# Shaping a minibinder for a cupin domain

The target is a cupin type-2 domain-containing protein from Planctomycetia.

Target sequence: MTQSYAEAGEVIDVGPLGDALESTKTTTLVKTDDLEIIRLILKAGKSLPSHTAQGILIIQCLEGRVRFKALGKEHELTTGQLLHLPDKAPHAVECLEPAALLLTIIHSRNPTPPMNEVDEASEESFPASDPPAWTGTKGS

The binder has 74 residues and three helices, and starts as: SNEMMRKLNKFMAYVRKELEKEGPKTEKEFNRFMDRMREVAEKKYDGDLIVLMGIIRDAMRPEFLKQLEAAAQQ

This is the structural model for those sequences.
């Protein structure tokens, strides 16, 4: 199948969908080796179970309202608000008013674990099979 | 909620069957397979599943590795 992601430098219009919101499908806007940008469409009452993203997650509410659970806390996000989560942070979303969220996922490049975490790097992620390495610490 | 978990589990079962059928032999082939499954989710399933593809990929990676080990042991 042909993918039609935005190219580097191409302008993406993420303005409010308004009346088109409930008829718009969740769509990938950008997908490169280093990052993804997704416009997620949720109807009122819809929930996503707890999960992690493959990298740092930035969630911006473009329109509507959602309840967001992460890092042991609950927050409501509405138009114009955003938050970020570190790599591997579990989060769940509940849609309170029909919403469009802009998700930006910044992939860790086959990551080199922080030096302080090297001896635990593969405990839960054997399939990643990344060799132990040394770099700066991520905020997690 | 429970509805999304049911959709995730149903799609995960589909992906597992497709992985066994396609039998990718390299990491590049596995990545292409996962990209095709992401497209299937976006176009033929609930498109919201694309945000859960990390879960799906992590679940399929052990199966992929088992297939590689089996192929190497002939």

The site combines nonpolar strand residues (I38, L40, L48, L103) with polar and charged ones (T26, T28, K31, E36, K46). Beside them lie the target's N-terminus and a loop carrying P49, H51 and T52.

All structures and binding effects here are computed, not measured. Each step substitutes binder residues in the running best, initially the starting design.

## The strands and their neighboring loop

Step 1. Does L52→H, in helix 3, improve the fit to the target?

Result: No, predicted binding worsens. Leucine rests against target P49 and H51, while the variant has no reliable pose. A polar ring may suit this spot less than a nonpolar chain.

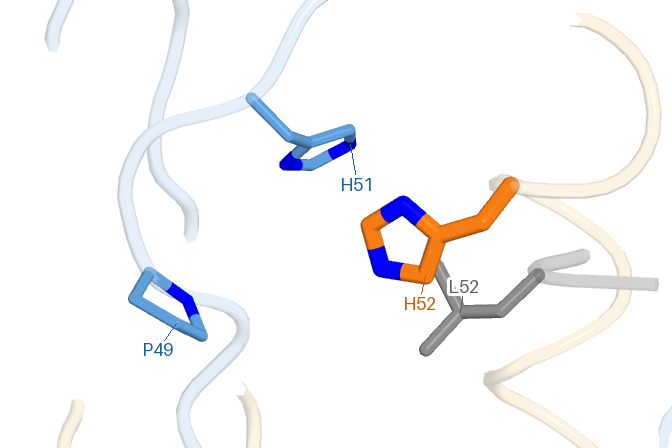
L52→H near target P49 and H51, with the old side chain gray, the new orange and target residues blue. Here and below, any dashes link polar atoms that lie close in one sampled model; the description keeps to bonds found in a majority of the models.

Step 2. Do E39→G, D48→R, I50→A and L65→F together damage binding?

Result: They do; predicted binding suffers badly. In helix 2, E39 touches target Q3. In helix 3, D48 hydrogen-bonds to target T26 and pairs with K46, I50 meets target T26 and I38, and L65 has no steady partner. The variant cannot be placed confidently. Arginine may repel target K46, but no substitution is isolated.

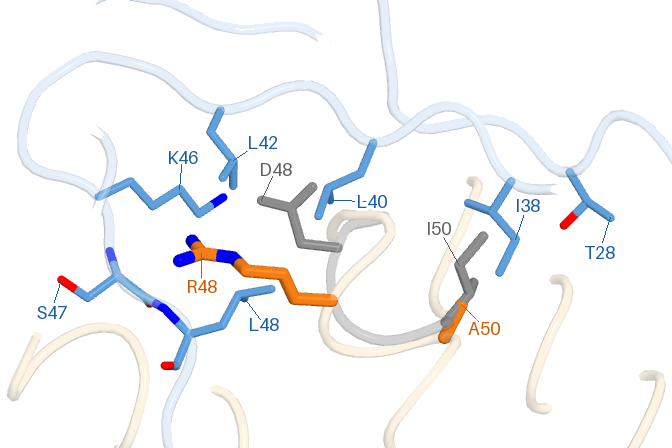
D48→R and I50→A, overlaid on the earlier pose near target I38, L40 and K46.

Step 3. Is V51→M, in helix 3, likely to strengthen binding?

Result: No, it probably weakens it, as modeled. Valine nestles against target L40 and L103; with methionine, no dependable pose emerges. The longer chain may crowd this patch.

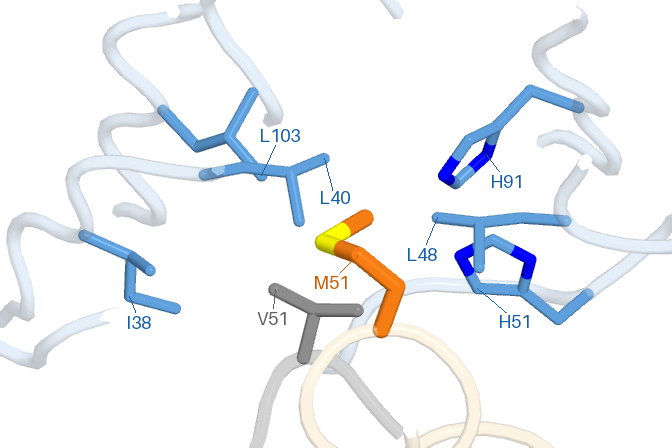
V51→M near target L40, L48 and L103.

Step 4. Would R38→T, in helix 2, compromise the binder's hold?

Result: Yes, the predicted hold loosens. Arginine hydrogen-bonds to target T28, lies against the similarly charged K31 and forms a salt bridge with E36. Threonine may be too short to span this surface, though its pose is uncertain.

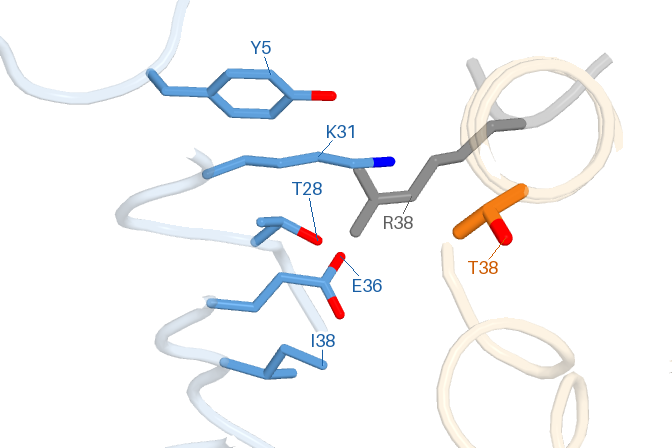
R38→T near target T28, K31 and E36.

Step 5. Do D35→E, R36→K, M53→K and I55→D together strengthen, weaken or preserve binding?

Result: They weaken it, by this prediction. D35 in helix 2 pairs with target K31, and I55 in helix 3 touches target H51; the other two lack steady contacts. With no trustworthy pose for the variant, the cause stays open.

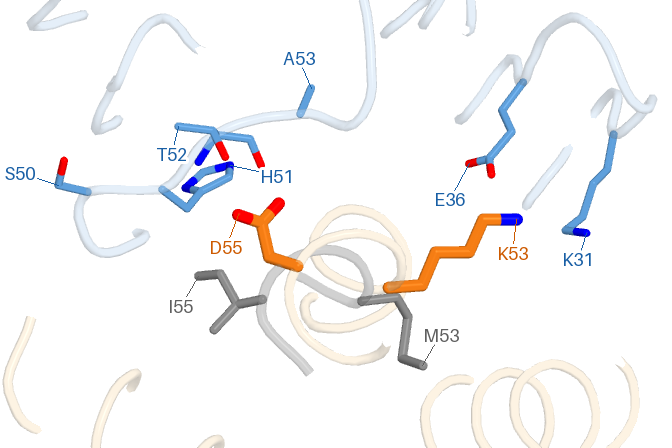
I55→D and M53→K, overlaid on the earlier pose with target E36, H51 and T52.

Step 6. Do D35→E, R38→Y, R61→K and L65→M improve complementarity?

Result: No, predicted binding worsens, and the pose becomes uncertain. Binder D35 and R38 form salt bridges with target K31 and E36, respectively, while binder R61 and L65 make no lasting contact. Disturbing those charge pairs is one possible cause.

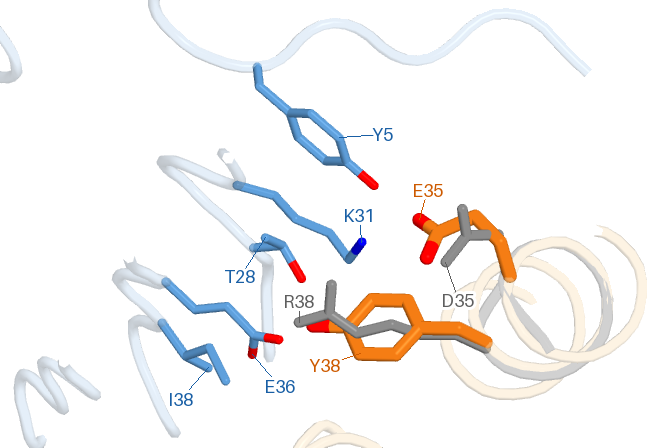
R38→Y and D35→E, overlaid on the earlier pose near target T28, K31 and E36.

Step 7. Does L52→M damage binding?

Result: It doesn't; predicted binding is stable, and leucine stays. Methionine, also nonpolar, keeps target P49 and H51 and adds L48. Binder R57 gains contact with target Q54, but binder D46 and D48 lose bonds to target K46 and T26, respectively, perhaps offsetting the gains.

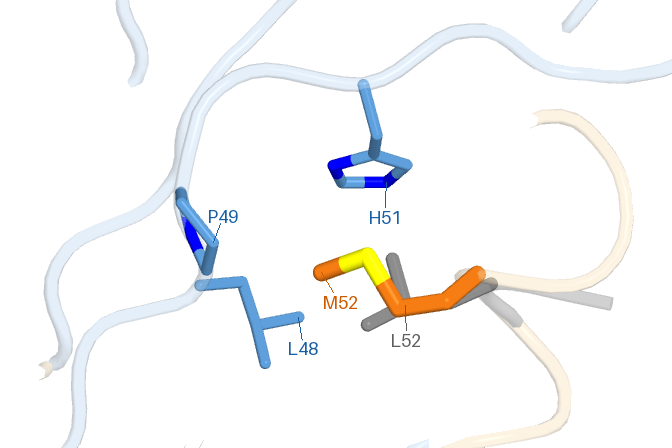
L52→M near target L48, P49 and H51.

## The edges of the site

Step 8. Is R57→K, in helix 3, likely to strengthen binding?

Result: No, the prediction is neutral. Arginine only grazes target Q54, and lysine keeps the charge without a steady contact, so little seems to be at stake.

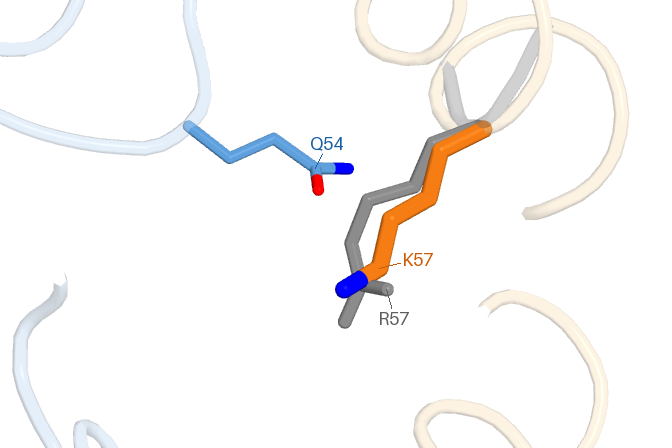
R57→K near target Q54, with the old binder overlaid on the new pose.

Step 9. Would E39→S, K43→D, G47→K and R61→F compromise the hold?

Result: Yes, the predicted hold weakens sharply. Binder E39 touches target Q3, K43 brushes target M1 and T2, G47 skims target T26, and R61 has no steady partner. The variant finds no convincing pose. Lysine may be too bulky at position 47, but the effects cannot be separated.

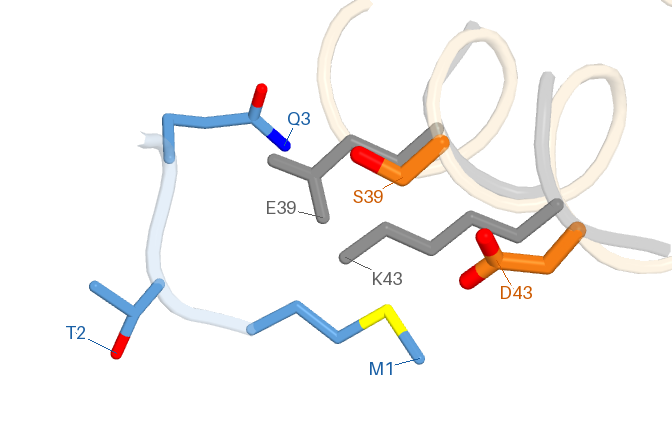
E39→S and K43→D, overlaid on the earlier pose near target M1, T2 and Q3.

## Helix 3 opposite target T26 and H51

Step 10. Does G47→A strengthen, weaken or preserve binding?

Result: It strengthens predicted binding and joins the running best. Both residues only brush target T26. Elsewhere, binder V51 gains target L48, and binder R38 no longer sits close to the positive charge of target K31. Alanine favors helices more than glycine and may steady the start of helix 3 with little added bulk.

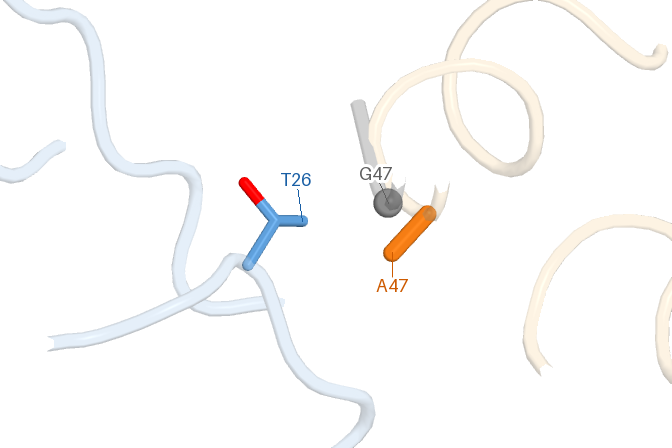
G47→A beside target T26.

Step 11. Does I55→S improve complementarity?

Result: Yes, predicted binding improves greatly, and serine is carried forward. Isoleucine simply leans on target H51. Serine keeps that contact, touches target F126 and hydrogen-bonds to both the side chain and backbone of target T52. The pose shifts, bringing binder L8 and M12 against target F126, and L8 against target P127. A small, neutral hydroxyl side chain seems well matched to this loop.

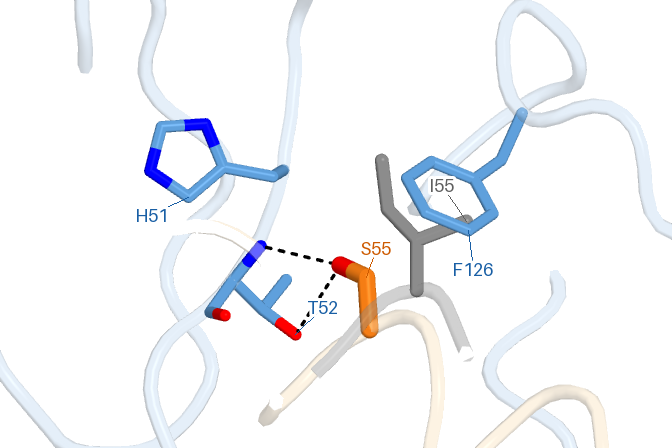
I55→S near target H51, T52 and F126, with the old binder overlaid on the new pose.

Step 12. Does S55→E damage binding?

Result: It does; predicted binding suffers heavily, so serine stays. Glutamate retains the hydrogen bonds to target T52 but loses F126. Binder V51 trades target L48 and H51 for I38, binder R38 loses packing against target T28, and binder D48 gains target L40. Hydrogen bonds alone appear insufficient: extra length and charge may unsettle the surrounding fit.

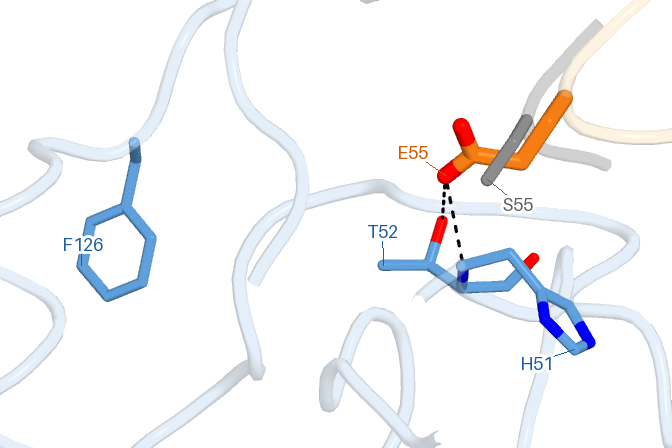
S55→E near target H51, T52 and F126.

## Helices 1 and 2 and their neighbors

Step 13. Are M4→F, R38→H, I50→V and R61→Y likely to strengthen binding?

Result: Yes, predicted binding improves, and all four enter the running best. In helix 1, F4 extends methionine's contact with target L48 to K46 and P49. H38 keeps the hydrogen bond to target T28 and contact with K31, but loses the E36 salt bridge. V50 retains target I38 while releasing T26 and T27, and position 61 still has no steady partner. As the pose shifts, binder E42 gains target Q3 and T27. No single substitution can take the credit.

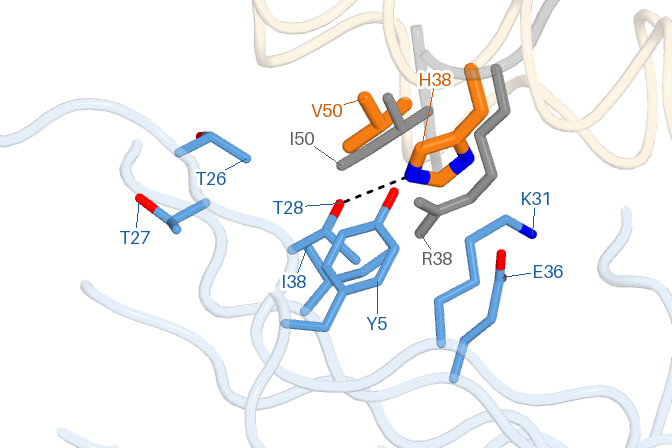
R38→H and I50→V near target T28, K31, E36 and I38.

Step 14. Would E39→M compromise the hold?

Result: Unlikely; the predicted hold stays about the same, and glutamate remains. Methionine adds target M1 and T2 to the existing Q3 contact, perhaps gaining little because chain ends tend to be mobile.

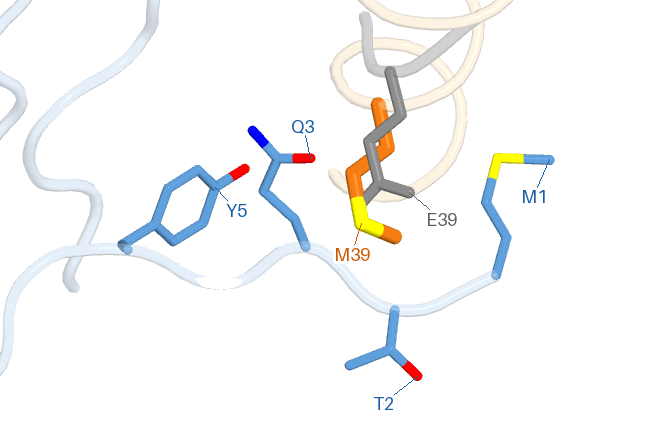
E39→M near target M1, T2 and Q3.

Step 15. Does N9→Q, in helix 1, strengthen, weaken or preserve binding?

Result: It preserves it, by this prediction, and is not kept. Asparagine has no steady contact, and the longer glutamine just reaches target P127. The pose shifts and binder I56 meets target F126, without evident benefit.

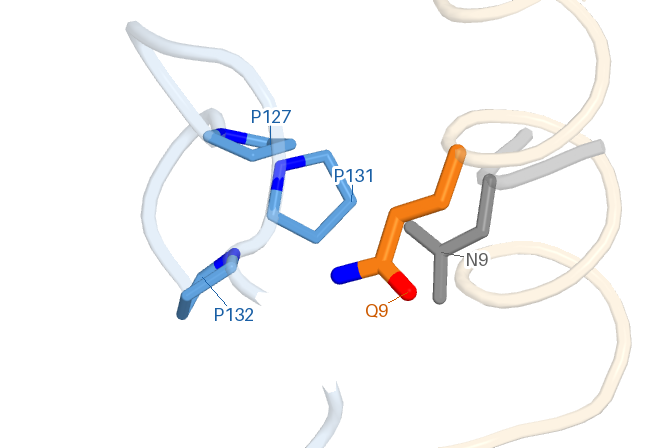
N9→Q near target P127, P131 and P132.

Step 16. Do N9→K, E27→K, H38→Y and A47→Y improve complementarity?

Result: No, predicted binding worsens greatly. Binder positions 9 and 27 lack steady contacts before and after. Y38 keeps histidine's partners, target T28 and K31, while Y47 keeps target T26 and adds T27 and a hydrogen bond to Q3. However, the pose shifts: binder E42 loses target Q3 and T27, and binder D35 loses packing against target K31. The bulky rings may displace helix 2, though the added positive charge could also matter.

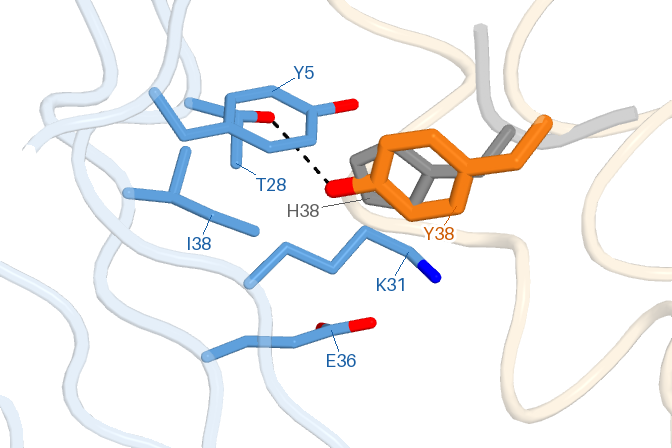
H38→Y near target T28, K31 and E36.

## The whole interface

The overall best comes from step 13 and carries M4→F, R38→H, G47→A, I50→V, I55→S and R61→Y. Its interface is modeled confidently, and its predicted binding is far better than the starting design's.

Final sequence: SNEFMRKLNKFMAYVRKELEKEGPKTEKEFNRFMDRMHEVAEKKYDADLVVLMGSIRDAMYPEFLKQLEAAAQQ

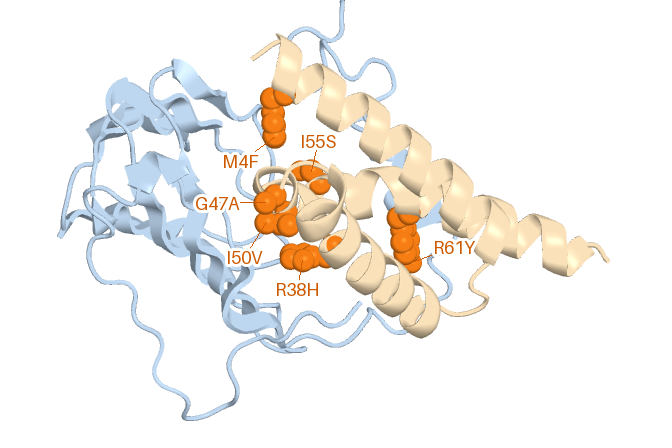
The final complex, with the target pale blue, the binder pale orange and substituted side chains as orange spheres.

The predictions favor a nonpolar center on helix 3: compact V50 against target I38, V51 against target L40 and L103, and leucine or methionine at 52 against target P49 and H51. The clearest individual gains come from small residues, alanine at 47 and especially serine at 55, which hydrogen-bonds to target T52.

Around that center, the favored design pairs acidic D35, D48 and D58 with target K31, K46 and K88, respectively. Binder H38 and E42 hydrogen-bond to target T28, and aromatic F4 covers target L48 and P49, although none of these residues is tested alone.

The predictions argue against methionine at binder position 51, histidine at 52, threonine at 38 and glutamate at 55. More tentatively, since the evidence comes from combined substitutions, they also disfavor bulk at 47, tyrosine at 38 and positive charge at 48.